User: The target is a Sphingobacterium protein annotated as related to MCBG protein.

Target sequence: MYIQEKIFKKVNNQAFQTKGAEFENCVFDSCSFNQGDFTDSKFISCSFVDCDLSSAILARTSFQEVKFEQCKMMGLIFDRCDTFGLSFAFESCQLSYSSFFNLKIKQTHFSDSILHYVDFSQTDLSDGVLNNCDLDRATFGQTILEKTDFRTSFNYIIDPENNKINKAKFSLSSIAGLLAKYNIKIER

Starting minibinder: DDDDDDDDDEDEDDEEARRRYREFFAKNSELAREMREEFEKYGLTREEQERVMANYIYWMRRRERRRR

Here is the predicted structure of the unmutated complex.
Amino acid sequence: MYIQEKIFKKVNNQAFQTKGAEFENCVFDSCSFNQGDFTDSKFISCSFVDCDLSSAILARTSFQEVKFEQCKMMGLIFDRCDTFGLSFAFESCQLSYSSFFNLKIKQTHFSDSILHYVDFSQTDLSDGVLNNCDLDRATFGQTILEKTDFRTSFNYIIDPENNKINKAKFSLSSIAGLLAKYNIKIER
Amino acid sequence: DDDDDDDDDEDEDDEEARRRYREFFAKNSELAREMREEFEKYGLTREEQERVMANYIYWMRRRERRRR
Repeated sequence: MYIQEKIFKKVNNQAFQTKGAEFENCVFDSCSFNQGDFTDSKFISCSFVDCDLSSAILARTSFQEVKFEQCKMMGLIFDRCDTFGLSFAFESCQLSYSSFFNLKIKQTHFSDSILHYVDFSQTDLSDGVLNNCDLDRATFGQTILEKTDFRTSFNYIIDPENNKINKAKFSLSSIAGLLAKYNIKIER
Repeated sequence: DDDDDDDDDEDEDDEEARRRYREFFAKNSELAREMREEFEKYGLTREEQERVMANYIYWMRRRERRRR
């Protein structure tokens, strides 16, 4: 099923089945897709605004130039998304407990988002921007963060010896997150 | 008295996975409490909360196995 240039407002999983469907230039506004099955679906140049996608299944889901705004996206496992053309951005989203493990998502932007306990291990976030994001207990391990901009984000812990941080940008106010492995106290 | 049985399938693991999930959160009760507080703040149903918690454990363990 292929649908283009449509606005879906206030739909839910019962009225709307996404598995295996393809959407291009569509807007999903205030939709309830919690626990939804997006297996084998494709979203091209789509936006999700004020949607609940928490616990949705993303197996082989394709996201190409997709934007999520004001979405609840807790517990999403992007690990098994289709990697072809994978591209998305997040603004004002709740992504706690989600995973981007082992994905190549260079130049990805997260803005004003909550990223508690998100797994970025083995992720390529090169040239990405995390603007005003709460990274409390997010995991960074073998993560490529070259030129990644963290200057307005906070609560991160990133071991410089286990991640590639060449030319990454950090604020002085949160730089302690790079020193956590040394178990020191930093005072003013 | 235990259930080292399995019903056959590939994933005898369904029941074992549930046991491991319960054991993990019993040993990590503070984490479970923090997760549930955040879930309540964002209005997740009990069923959604359990799925998020279960997925968190499942994929964390897969990551550990795929470290090659």

Where does the binder sit?

Advisor: Its second and third helices lie across target loops bearing Met74, Tyr97, Phe101 and Tyr117, among polar residues such as Asp52, His116 and Asp119. All structures and outcomes here come from computation, not experiment. Each mutant alters the binder and is compared with the running best, initially this starting design.

User: What does Y42L do?

Advisor: It is a far poorer predicted binder. Tyr42 packs against the target's Met74 and Gln94, and its backbone hydrogen-bonds to Lys72. Leucine yields no reliable pose, suggesting that a broad ring matters here.

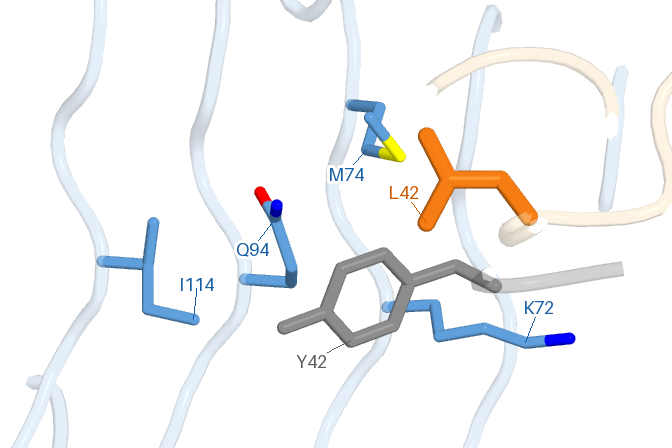
Y42L overlaid on the earlier pose near target Lys72, Met74 and Gln94, with the old side chain gray, the new orange and the target blue. These views use one predicted model apiece and draw its polar contacts as dashes; the text counts only contacts that most of the models share.

User: And E34R+E48Q?

Advisor: The pair is predicted to be beneficial and becomes the running best. Arg34 trades glutamate's salt bridge with target Arg137 for one with Asp136, and hydrogen-bonds to His116. Gln48 replaces a negative charge near target Asp52 with a hydrogen bond to it. Both plausibly suit these acidic spots, but their contributions cannot be separated.

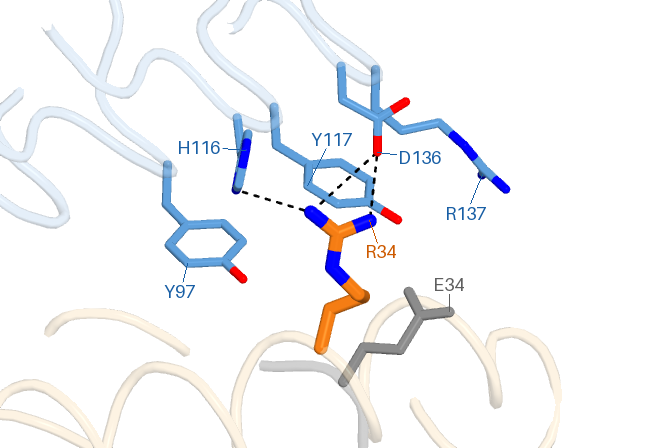
E34R beside target His116, Asp136 and Arg137.

User: What about F39H?

Advisor: The calculation strongly disfavors it. Phe39 rests on the target's Met74, whereas the histidine mutant cannot be placed confidently. A polar ring probably suits that greasy contact poorly.

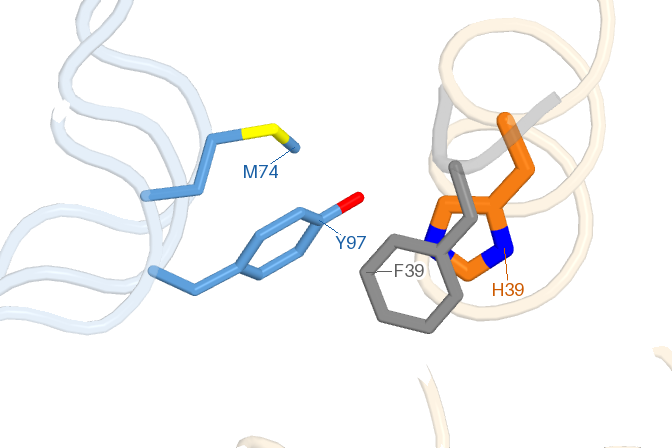
F39H overlaid on the earlier pose by target Met74 and Tyr97.

User: How does M35F+R51M+R66Q fare?

Advisor: It is much less likely to bind, by the model. Met35, Arg51 and Arg66 pack against the target's Tyr97, Ser55 and Phe101, respectively. With no dependable pose for the mutant, the cause remains unclear.

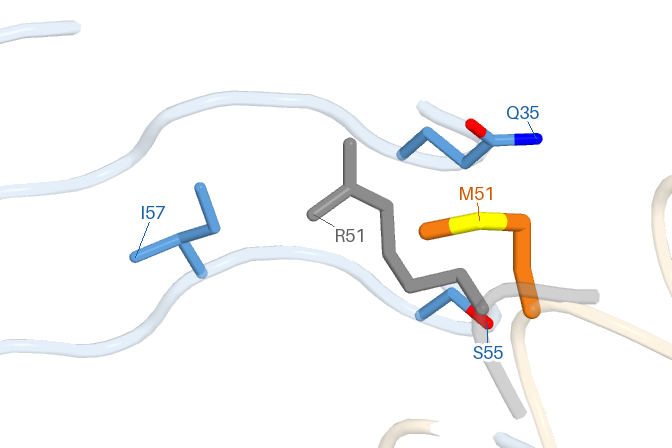
R51M near target Gln35, Ser55 and Ile57.

User: And Y56F+R63I+R66M?

Advisor: This is a better predicted binder and the new running best. Phe56 preserves packing on the target's Tyr97 and Tyr117 without the hydroxyl. Ile63 gives up salt bridges to target Asp79 and Asp119 but packs on Asp119 and Thr139. Met66 keeps the contact with target Phe101 and adds Gln122. Nonpolar packing may outweigh the lost charge pairs, though no single replacement can take the credit.

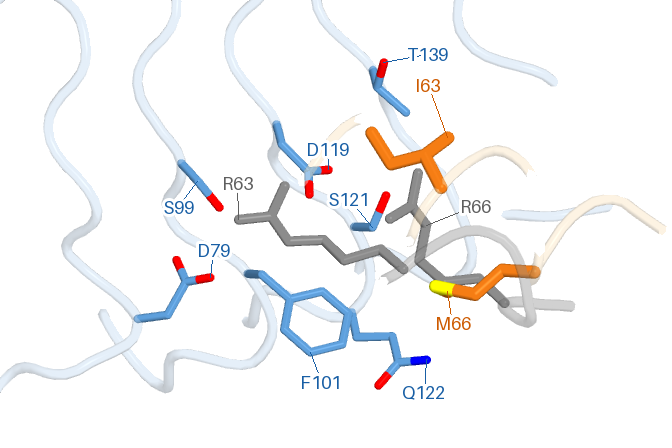
R63I and R66M among target Asp79, Phe101, Asp119, Gln122 and Thr139.

User: What happens with Y58F?

Advisor: It is predicted to be neutral and is not kept. Tyr58 only grazes the target's Ile77 and Arg80, and phenylalanine makes no lasting contact, so the hydroxyl seems dispensable.

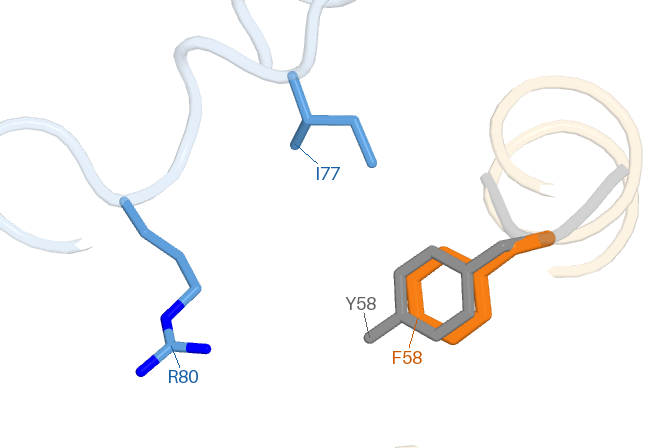
Y58F near target Ile77 and Arg80.

User: And E38P?

Advisor: It is predicted to be strongly deleterious. Glu38 hydrogen-bonds to the target's Tyr97 and His116. Proline cannot make those bonds and probably distorts the second helix; no convincing pose emerges.

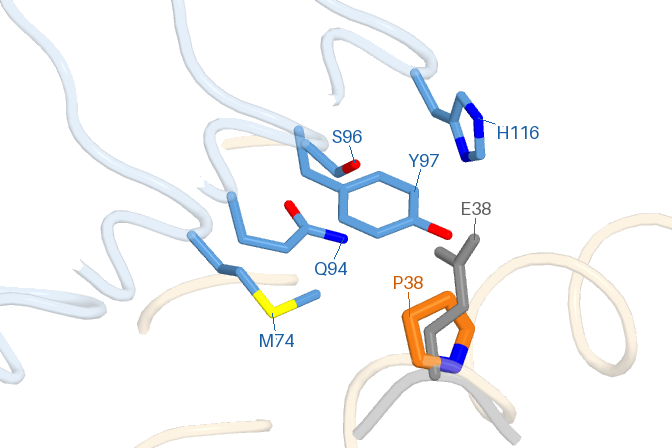
E38P overlaid on the earlier pose near target Tyr97 and His116.

User: What about F39L+Q48L?

Advisor: The calculation disfavors it. Leu39 still touches target Met74 and adds Tyr97. Leu48 packs on the target's Asn34, Gln35 and Ser54 but cannot hydrogen-bond to Asp52. The binder's Arg34 also loses its salt bridge, so lost polar pairing may explain the decline.

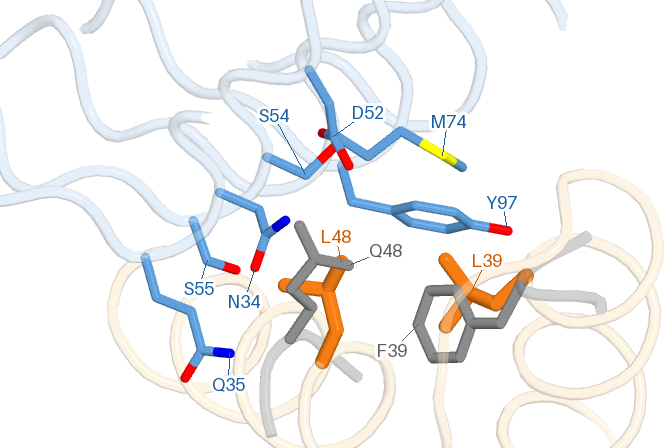
F39L and Q48L with target Asn34, Asp52, Met74 and Tyr97.

User: How does R34I+E38Y+R67H do?

Advisor: It is a much poorer predicted binder. Ile34 abandons arginine's contacts with target His116, Tyr117 and Asp136, while Tyr38 hydrogen-bonds to the target's Gln94, Ser96 and His116. Binder position 67 stays peripheral. Losing Arg34 is a plausible cause, although the bulky tyrosine could contribute.

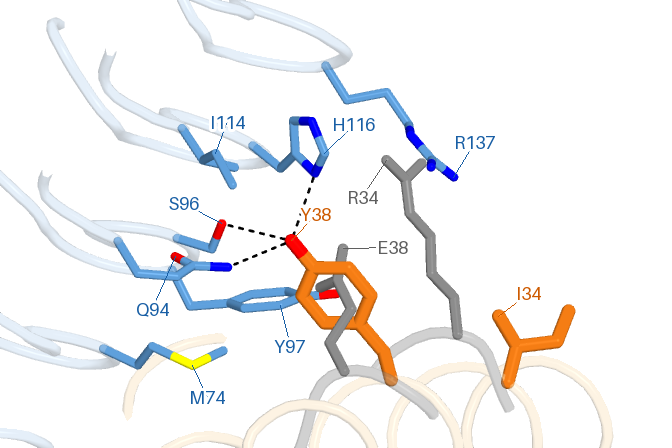
R34I and E38Y near target Gln94, Ser96, His116 and Arg137.

User: And W59I?

Advisor: It is more likely to bind, by the model, and becomes the running best. Trp59 hydrogen-bonds to the backbone of target Tyr97 and touches several neighbors. Ile59 retains only the target's Ser99 and Asp119, while binder Tyr58 now packs on target Ile77. The contacts alone do not explain the gain; a smaller side chain may let the helix settle better.

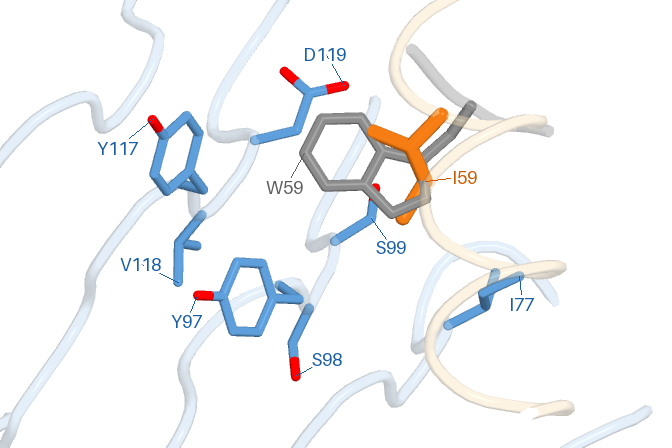
W59I among target Tyr97, Ser99 and Asp119.

User: What does V52G do?

Advisor: The predicted effect is neutral, so valine stays. Val52 packs against the target's Ser55, Met74, Gly75 and Tyr97. Glycine loses that packing, but the binder backbone at positions 48 and 52 hydrogen-bonds to target Ser55, perhaps compensating.

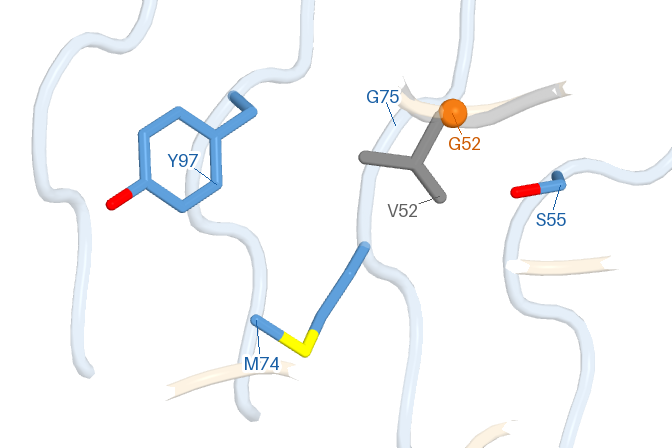
V52G by target Ser55, Met74, Gly75 and Tyr97.

User: And L44I+R62I+I63Q?

Advisor: This mutant is a poorer predicted binder. Ile44 keeps target Met74 but loses Ser54. Ile62 still touches target Phe101 but forfeits arginine's salt bridges to Asp79 and Asp119 and its hydrogen bond to Ser99. Gln63 adds hydrogen bonds to target Asp119 and Thr139. Leaving the aspartates without a positive partner may be the main cost.

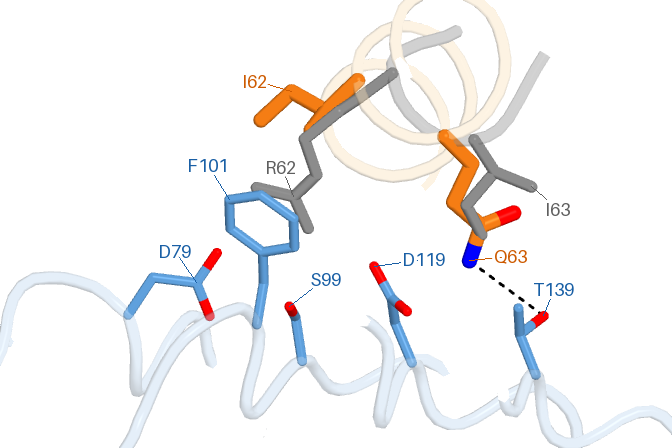
R62I and I63Q near target Asp79, Phe101, Asp119 and Thr139.

User: What about Y42W+R46P?

Advisor: It is about as likely to bind, by the model, and is not adopted. Trp42 preserves tyrosine's contacts with the target's Lys72, Met74 and Gln94 and reaches Ile114, consistent with a preference for aromatic rings. Neither residue at binder position 46 engages the target steadily.

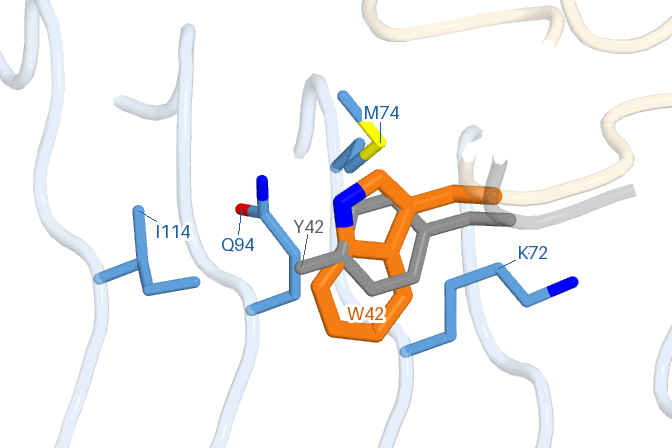
Y42W against target Lys72, Met74, Gln94 and Ile114.

User: And L31V+E38K?

Advisor: The pair is predicted to be neutral and is set aside. Val31 packs on target Tyr117, as leucine does. Lys38 keeps the hydrogen bond to target His116, loses the one to Tyr97, and lies along Met74, Gln94 and Ser96. A negative charge therefore seems unnecessary here.

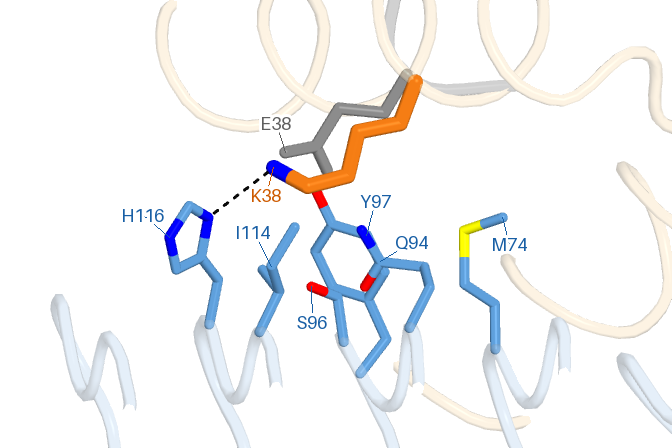
E38K among target Met74, Gln94, Tyr97 and His116.

User: How does I59L+R67S compare?

Advisor: The calculation neither favors nor disfavors it, so the running best stands. Leu59 keeps target Ser99 and exchanges Asp119 for Ile77, suggesting that either aliphatic shape fits. Ser67 loses only a glancing contact with target Thr139.

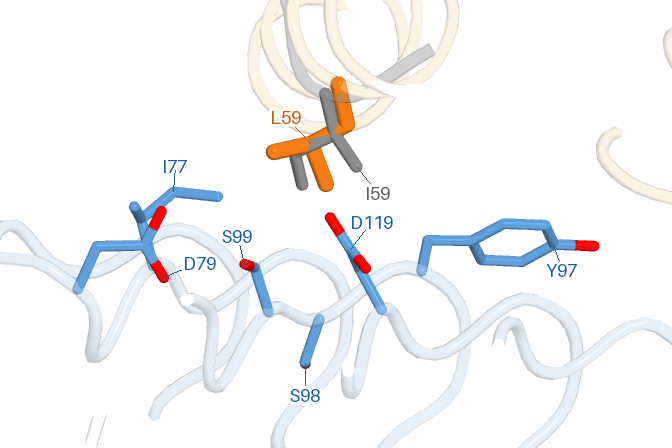
I59L near target Ile77, Ser99 and Asp119.

User: What about R34S+V52Q?

Advisor: It is predicted to be highly deleterious. Ser34 loses arginine's links to target His116, Tyr117 and Asp136. Gln52 replaces valine's packing with hydrogen bonds to target Ser55 and the Met74 backbone, while binder Gln48 loses its bond to target Asp52. Either the missing arginine or crowding by Gln52 could be responsible.

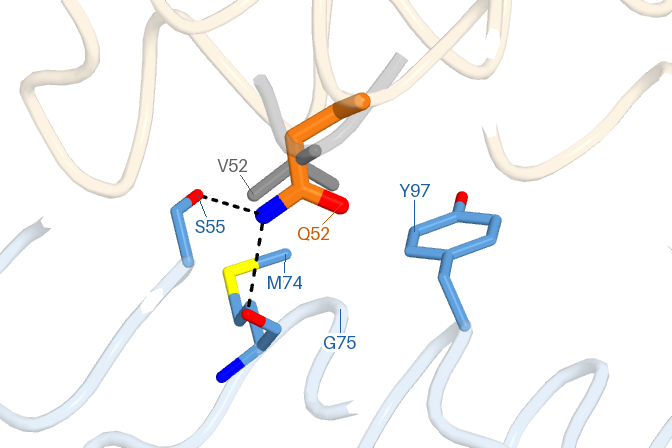
V52Q by target Ser55, Met74, Gly75 and Tyr97.

User: And E15P+L31V+F39M?

Advisor: It is an equally good predicted binder and is not carried forward. Binder position 15 makes no steady contact either way. Val31 still meets target Tyr117, and Met39 takes over phenylalanine's contact with target Met74, suggesting that a nonpolar chain can replace that ring.

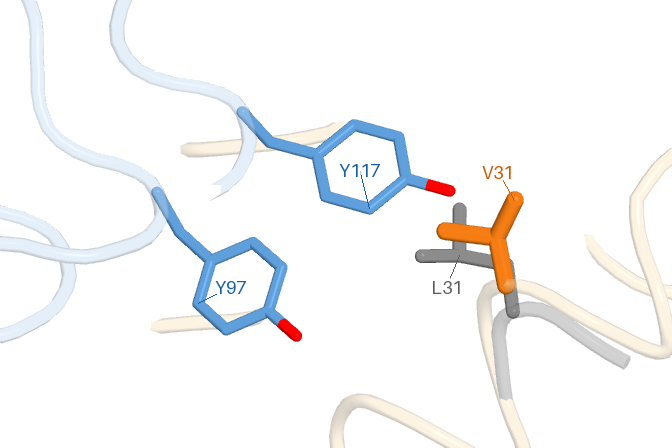
L31V beside target Tyr97 and Tyr117.

User: Which design is best overall?

Advisor: The one carrying E34R+E48Q+Y56F+W59I+R63I+R66M. It is a far better predicted binder than the start, with a confidently modelled interface.

Final sequence: DDDDDDDDDEDEDDEEARRRYREFFAKNSELARRMREEFEKYGLTREQQERVMANFIYIMRRIERMRR

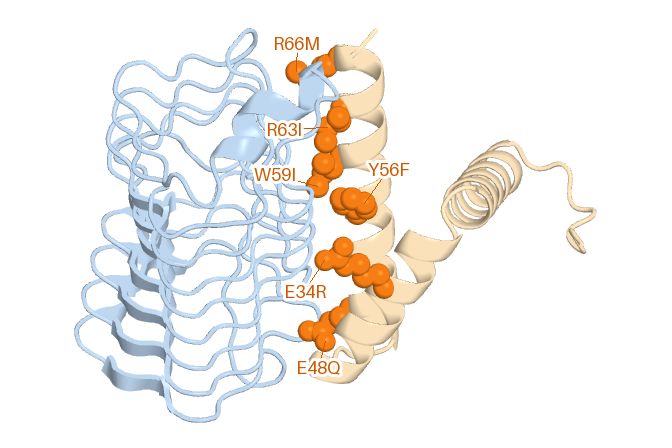
The final complex, with the target pale blue, the binder pale orange and the changed side chains as orange spheres.

User: What does this target want from a binder?

Advisor: The predictions favor nonpolar cover for the target's Met74, Tyr97 and Tyr117. On the binder, that means an aromatic ring at 42, phenylalanine or methionine at 39, and support from Leu31, Met35, Leu44, Val52 and Phe56. Position 59 does better with isoleucine or leucine than tryptophan, and Ile63 and Met66 extend the packing toward target Thr139 and Phe101.

They also favor partners for the target's aspartates: binder Arg34 for Asp136, Gln48 for Asp52, and Arg62 for Asp79 and Asp119, although this evidence comes from combined replacements. Binder position 38 accepts glutamate or lysine, each hydrogen-bonding to target His116.

The calculation argues against proline at 38, histidine at 39 and leucine at 42, and more tentatively against glutamine at 52 or removing those aspartate partners.